The target is a thioesterase domain-containing protein from Mycobacteriales, possibly a single domain of it. Its site combined a largely nonpolar helical surface with polar loops and the N-terminal tail.

Target sequence: MLSESGPMSRPMQTTPGHLLGQMGFRDVLDTDDELIVEMDNRPDLTNTRGALQGGLVATLVDIAAGRLAGRHVGPGQDVTTADMNIHYLAPIVAGPARAVATIVRAGRRLIVTSVDVVDAGRDRLAARATLSFAVLDSR

Starting design, an 83-residue helical minibinder: MEKVEEFLRLAEEFLEKYPLDPNARAIVERSMEIIRLSAEDYEKNGDDDDAWDISVAAKIVAHIFKVNHGPELGRELLRALFS

A model of the two together, with the target as the first chain:
């Protein structure tokens, strides 16, 4: 099932042997109002200045927001990213990178989320993003 | 498979045209290998875990090019897979 709604609407695989587990993504405890996904700041995942690659930060944001948005649709529905805007505010140098997603508005055809990414080892806001998701009938 | 092959072809083209630092390049290349292997496994078994891996690995590639070279490159990559 290859669609834009795939990883956005499904729980992230956290098993250590899973291919994405080898990249360092992991679920943290989620609640009804928040979804948290983390990624470690490993040397092989950093840019030349020792900060976590911005593309991986964007992926972490996309996964966290999409999974949360997917929980707000009904049976036979899914979500797809319509827009993403990320502001990089500080480098993530200690880690883990912690993406905290919240619902801004869950409409019938459009869901808007906000994601804060924290450099948890420094307790510092590293990025802030807004993502919108189109609601699709998957049947 | 057709869309996965088009994605991988475009990603190879982007690797040649748009410079990345060594770690970013290694992450892209590893993600492309994950896509290739997961697509082969998906063909055999139809396992949703393989589809999940393909989708997330493709987003890693797209977002790395987006951040380093602009949002249009990311959009082109995702359109190749999800159009």
């Amino acid at each position: 099932m290859l669609s834009e709604s795939g990883p956005m609407s499904r729980p992230m695989q956290t098993t250590p042997g899973h291919l994405l587990g080898q990249m360092g993504f992991r679920d943290v405890l989620d609640t009804d109002d928040e979804l948290i996904v983390e990624m470690d700041n490993r040397p092989d995942l950093t840019n030349t200045r020792g900060a976590l690659q911005g593309g991986l930060v964007a992926t972490l944001v996309d996964i966290a927001a999409g999974r949360l948005a997917g929980r707000h649709v009904g049976p036979g529905q899914d979500v797809t990213t319509a827009d993403m805007n990320i502001h990089y505010l500080a480098p993530i140098v200690a880690g883990p990178a912690r993406a905290v997603a919240t619902i801004v508005r869950a409409g019938r055809r459009l869901i808007v989320t906000s994601v804060d990414v924290v450099d948890a080892g420094r307790d510092r806001l590293a990025a802030r993003a807004t993502l919108s998701f189109a609601v699709l009938d998957s049947r | 498979m057709e869309k996965v092959e088009e994605f991988l072809r475009l990603a190879e083209e982007f690797l040649e045209k748009y410079p990345l630092d060594p770690n970013a390049r290694a992450i892209v290349e590893r993600s492309m290998e994950i896509i290739r292997l997961s697509a082969e496994d998906y063909e055999k078994n139809g396992d949703d875990d393989d589809a999940w891996d393909i989708s997330v690995a493709a987003k890693i590639v797209a977002h790395i090019f987006k951040v380093n070279h602009g949002p249009e490159l990311g959009r082109e990559l995702l359109r190749a897979l999800f159009s």

The binder's second and third helices covered target Leu19, Leu20, Met23 and the stretch from Gly54 to Asp62, while its fourth helix met the tail. Every edit was made in the binder and judged against the best design so far. All structures and outcomes here are model predictions, untested by experiment.

Threonine in place of Asp48 gave a better predicted binder. In the third helix, the aspartate had formed a salt bridge and a backbone hydrogen bond with target Arg10. Threonine held no steady contact, and binder Arg30 left target Met23, so the contacts did not explain the gain. The edit was carried forward.

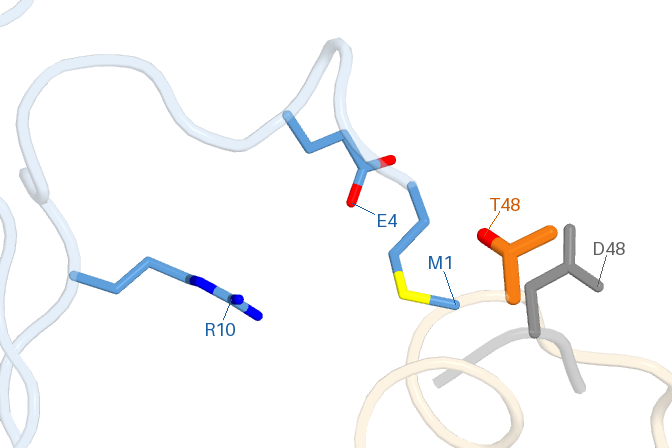
Threonine (orange) in place of Asp48 (gray), with target Met1, Glu4 and Arg10 in blue. The close-ups each come from a single predicted structure, whose polar contacts are dashed; the text goes by what most predictions agree on, which may be fewer bonds.

Lysine in place of His63 came out far behind in the prediction. From the third helix, the histidine had rested against target Gly55, Ala58, Thr59 and Met84 and hydrogen-bonded to Asp62. The variant could not be placed reliably, suggesting that a flexible cation could not stand in for the ring, even near an acid.

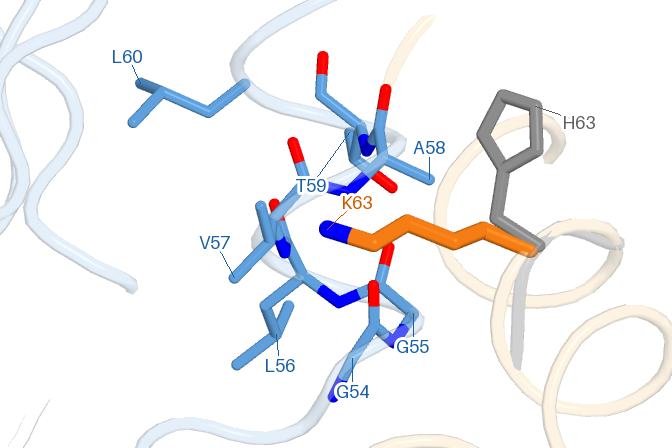
Lysine in place of His63, overlaid on the earlier pose, with target Gly55, Ala58 and Thr59.

Valine in place of Ala24 was strongly disfavored by the calculation. This second-helix alanine had only grazed target Gln53, whereas valine pressed against it. Despite new contacts elsewhere, binder Asp21 lost its hydrogen bond to Gln53, and binder Asn23 let go of target Pro43 and Asp44. The added bulk probably disturbed this polar cluster.

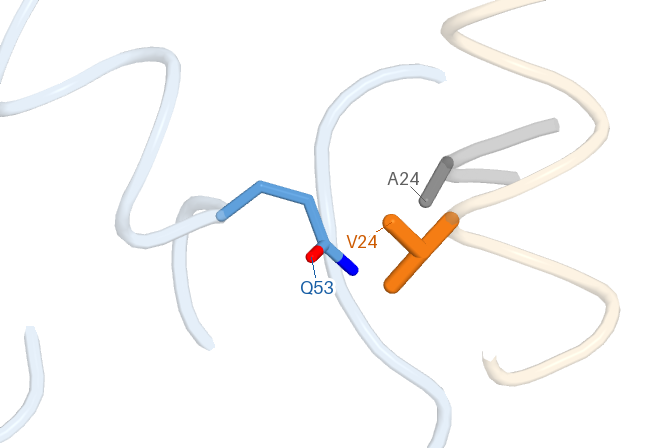
Valine in place of Ala24, with target Gln53.

Tyrosine in place of Ile64 made a much poorer predicted binder. The third-helix isoleucine had lain against target Gly55, and the variant had no dependable pose. Glycine lets a helix approach closely, which may have left no room for an aromatic ring.

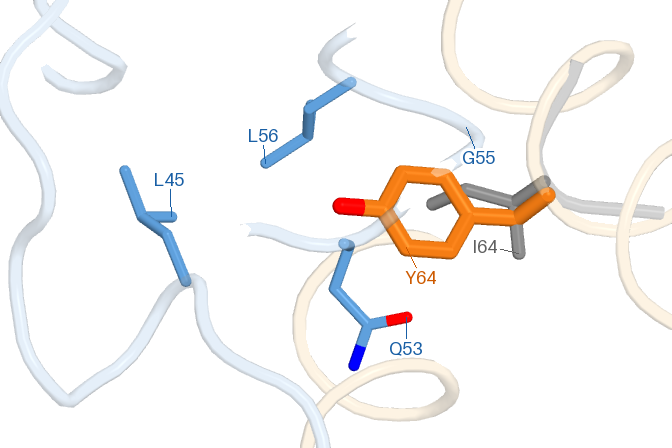
Tyrosine in place of Ile64, overlaid on the earlier pose, with target Leu45, Gln53, Gly55 and Leu56.

With histidine in place of Asp21, the design fell far behind in the prediction. The loop aspartate had hydrogen-bonded to target Gln53; histidine leaned on target Thr48 instead, and binder Asn23 lost touch with target Asp44. New contacts between binder Asp53 and target Gly17 evidently did not compensate.

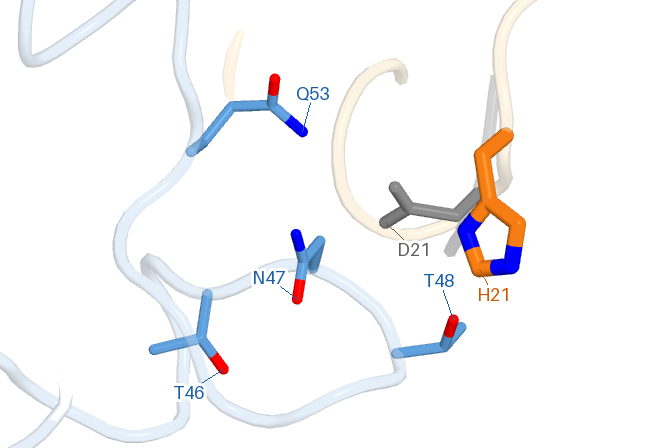
Histidine in place of Asp21, with target Thr48 and Gln53.

The calculation strongly disfavored methionine in place of Ala24. Like valine, it made fuller contact with target Gln53, but here binder Ile27 and Ile60 came off target Leu56, and binder Ile64 off target Gly55. Branched or flexible, a larger residue seemed to disrupt the surrounding fit.

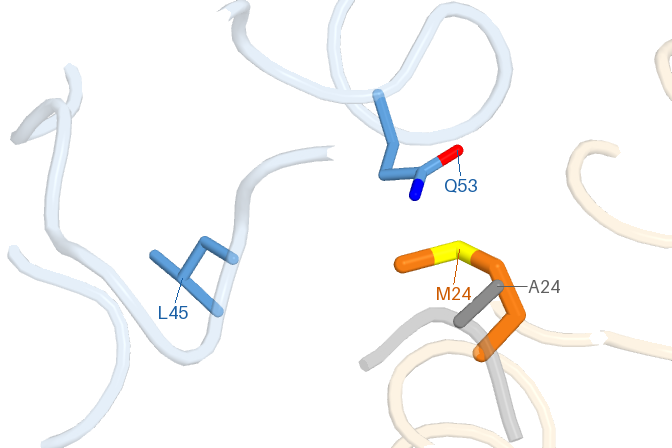
Methionine in place of Ala24, with target Leu45 and Gln53.

Tyrosine in place of Ile34 came out ahead in the prediction. The second-helix isoleucine had touched target Leu19 and Leu20. Tyrosine stayed on Leu19, lay against target His18, and hydrogen-bonded to both His18 and the Leu19 backbone, while binder Ile60 traded target Leu56 for Leu19. A ring bearing a hydroxyl plausibly suited this partly polar patch. The edit joined Thr48 in the best design so far.

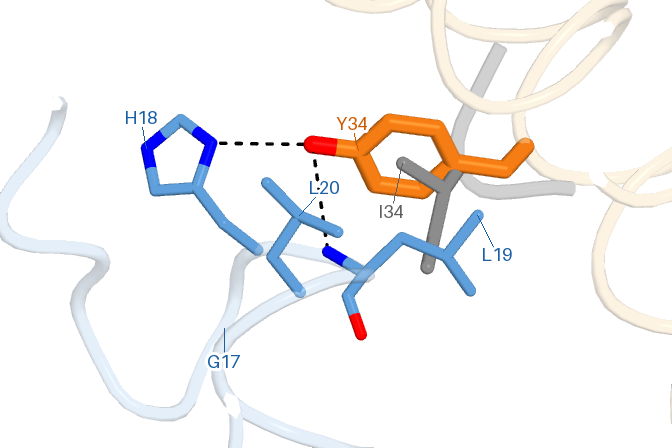
Tyrosine in place of Ile34, with target His18, Leu19 and Leu20.

Threonine in place of Asp21 yielded a far poorer predicted binder. Aspartate had touched target Thr48 and hydrogen-bonded to Gln53; with threonine, the binder's placement became uncertain. Together with the histidine variant, this suggested a need for the carboxylate's shape or charge.

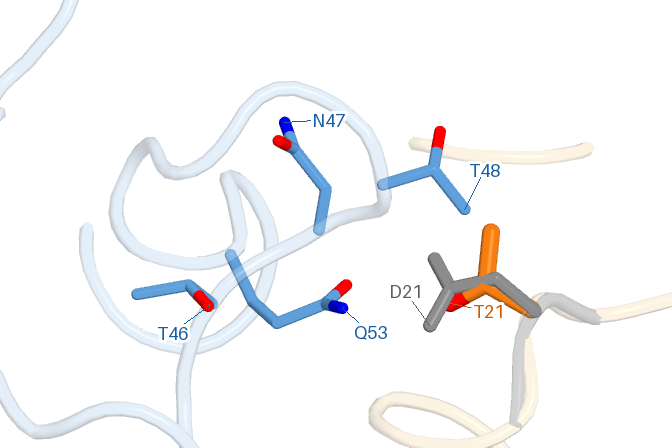
Threonine in place of Asp21, overlaid on the earlier pose, with target Thr48 and Gln53.

Glutamate in place of Asp49 left the prediction about level and was not kept. Neither acid made a lasting target contact from this third-helix position, so the extra length apparently mattered little.

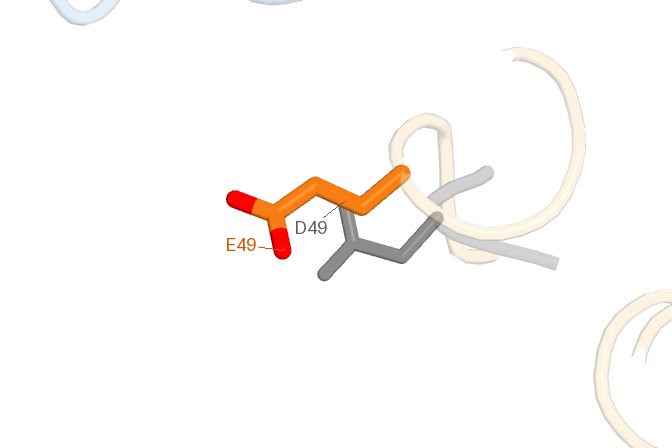
Glutamate in place of Asp49, with no target residue near enough to show.

Phenylalanine in place of Ala57 was heavily disfavored by the calculation. The third-helix alanine had just brushed target Leu19, while the ring reached Leu19, Leu20 and Met23. However, binder Ile60 lost Leu19 and Met23, and binder Tyr34 no longer lay against target His18. The ring seemingly gained its contacts by displacing well-placed neighbors.

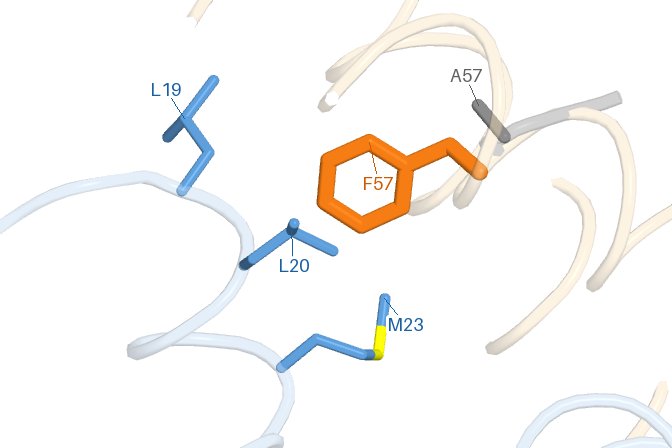
Phenylalanine in place of Ala57, with target Leu19, Leu20 and Met23.

Glutamate in place of Ile60 finished far behind in the prediction. From the middle of the third helix, isoleucine had nestled among target Leu19, Met23 and Thr59. No convincing pose emerged with glutamate, probably because burying a charge on this mostly nonpolar surface is costly.

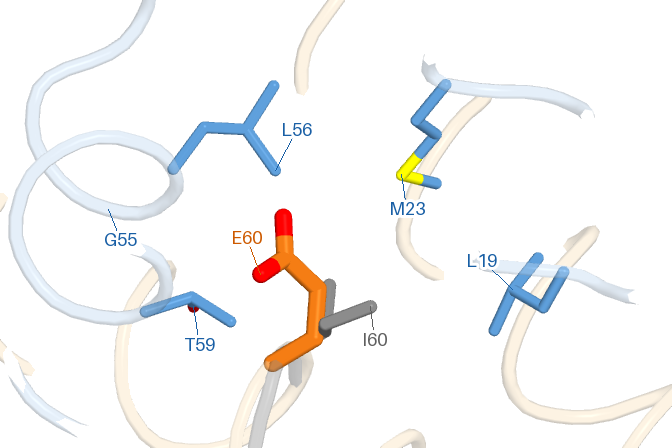
Glutamate in place of Ile60, overlaid on the earlier pose, with target Leu19, Met23 and Thr59.

Isoleucine in place of Leu81 gave a comparable predicted binder, and leucine stayed. Both isomers reached target Leu2 from the fourth helix, so this contact appeared tolerant of either branching pattern.

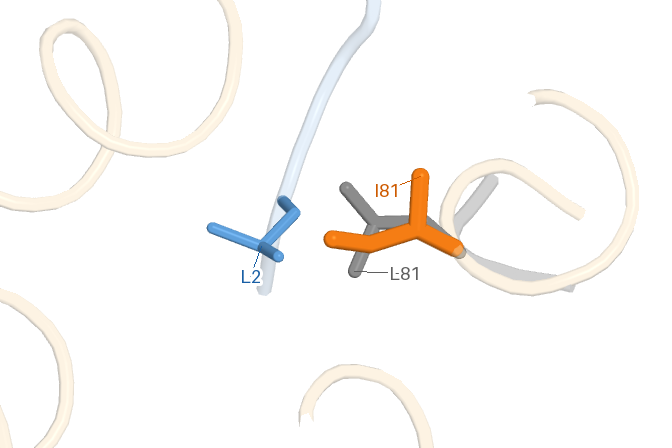
Isoleucine in place of Leu81, with target Leu2.

Glutamine in place of Asn23 was disfavored by the calculation. Early in the second helix, asparagine had hydrogen-bonded to the backbone of target Pro43 and Thr46 and touched Asp44. Glutamine merely rested on Thr46, and binder Asp21 lost target Thr48. The extra methylene likely carried the amide past its partners.

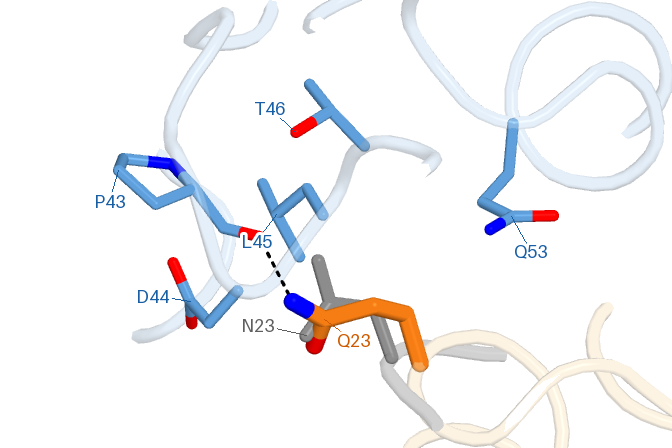
Glutamine in place of Asn23, with target Pro43, Asp44 and Thr46.

Histidine in place of Ile27 produced a much poorer predicted binder. The second-helix isoleucine had sat against target Leu45 and Leu56, and the variant found no reliable position. A polar ring was presumably a poor match for these leucines.

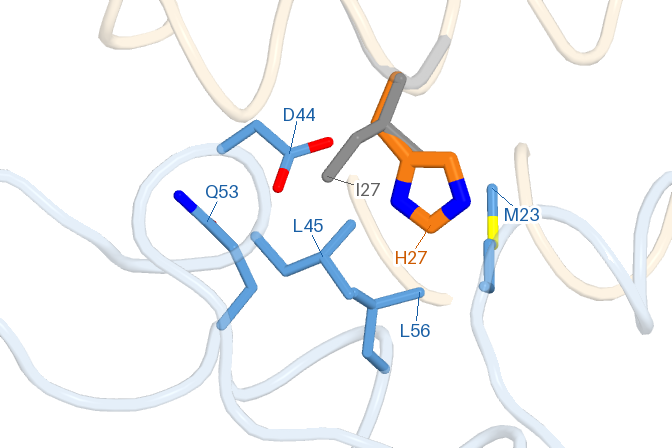
Histidine in place of Ile27, overlaid on the earlier pose, with target Leu45 and Leu56.

Proline in place of Lys66 put the design far behind in the prediction. Lysine had scarcely reached target Met84, and proline made no stable contact, while binder Ile60 lost target Met23 and binder Val67 lost target Gly55. Lacking a backbone amide hydrogen, proline may have distorted the third helix.

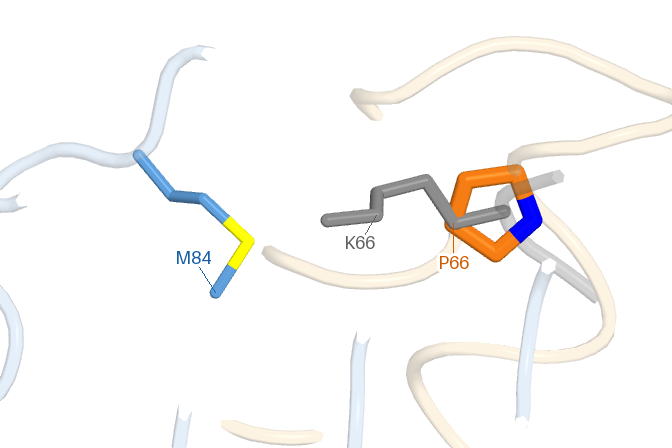
Proline in place of Lys66, with target Met84.

Glutamate in place of Lys59 was strongly disfavored by the calculation. The third-helix lysine had touched target Glu4 and formed a salt bridge with target Asp62. Glutamate set a negative charge beside that acid, making repulsion the likely cause. The binder also lost contacts with target Leu2 and Met23.

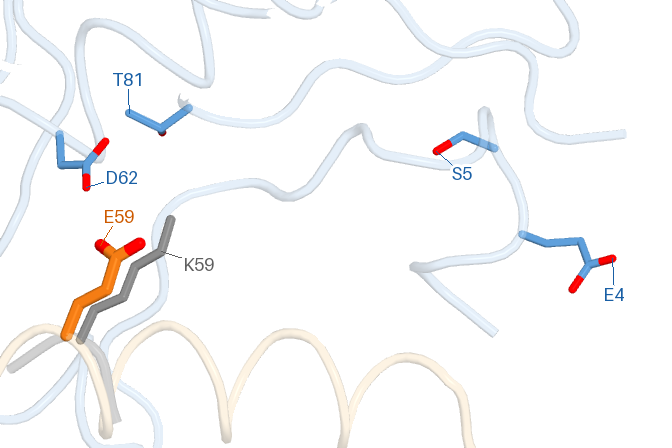
Glutamate in place of Lys59, with target Glu4 and Asp62.

Threonine in place of Ile54 came out about even in the prediction and was not adopted. This third-helix position lost its contact with target Leu2, which seemed dispensable. Meanwhile, binder Asp53 gained target Leu20, and binder Ile60 shifted from target Leu19 and Met23 to Leu56.

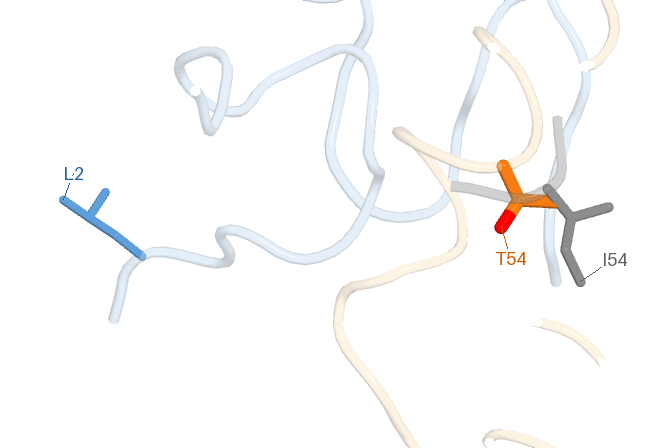
Threonine in place of Ile54, with target Leu2.

The calculation was largely indifferent to arginine in place of Ser83, so serine remained. At the binder's C-terminus, neither residue engaged the target consistently.

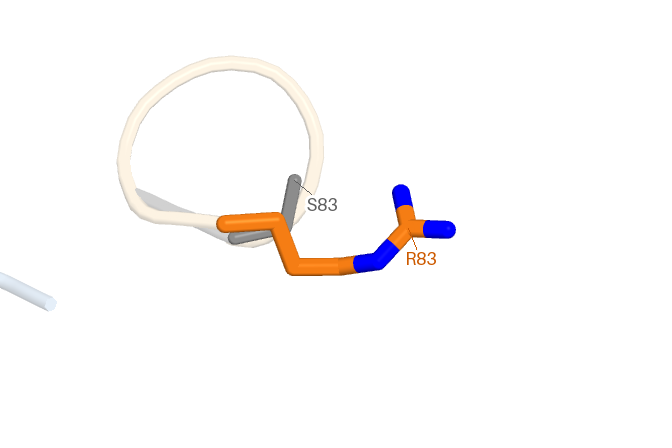
Arginine in place of Ser83, with no target residue near enough to show.

Tyrosine in place of Asp53 made a similar predicted binder and was not retained. The third-helix aspartate had only skimmed target His18, and tyrosine did no more with target Met8, so apparently little was lost or gained.

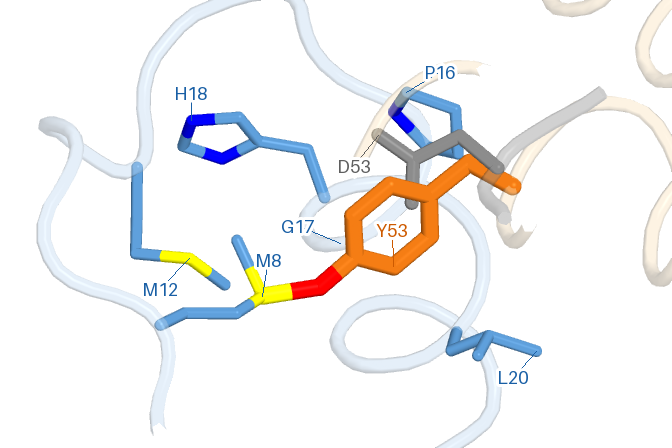
Tyrosine in place of Asp53, with target Met8 and His18.

The best design overall carried threonine in place of Asp48 and tyrosine in place of Ile34. It was a better predicted binder than the starting design, with a confidently modelled interface.

Final sequence: MEKVEEFLRLAEEFLEKYPLDPNARAIVERSMEYIRLSAEDYEKNGDTDDAWDISVAAKIVAHIFKVNHGPELGRELLRALFS

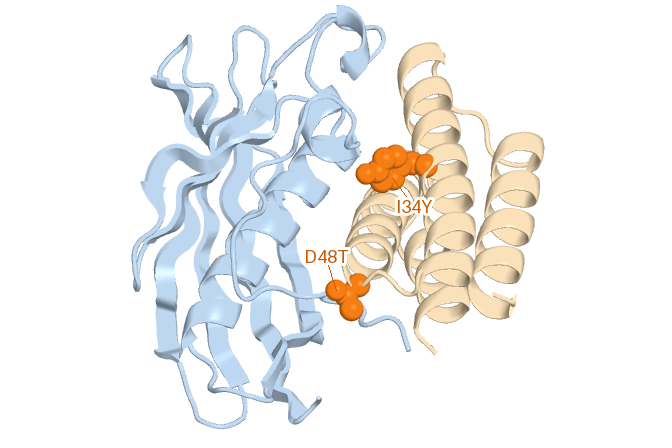
The final complex, with the target pale blue, the binder pale orange, and binder Thr48 and Tyr34 as orange spheres.

Against this target, the predictions favored an aliphatic center, with binder Ile27, Ile60 and Ile64 covering the target's leucines, Met23 and Gly55. Around it they favored closely matched polar groups: binder Asp21 at target Gln53, binder Asn23 at the backbone of target Pro43 and Thr46, and binder Lys59 and His63 at target Asp62. Tyrosine was preferred at binder position 34, where it could both pack and hydrogen-bond with target His18 and Leu19, and threonine at position 48, for reasons the contacts left unclear.

Binder positions 49, 53, 54, 81 and 83 tolerated the edits tried without clear benefit. The predictions argued against enlarging binder Ala24, Ala57 or Ile64, putting polar groups in the nonpolar center, reshaping the hydrogen-bonding side chains at positions 21, 23 and 63, facing target Asp62 with an acid, or introducing proline into the third helix.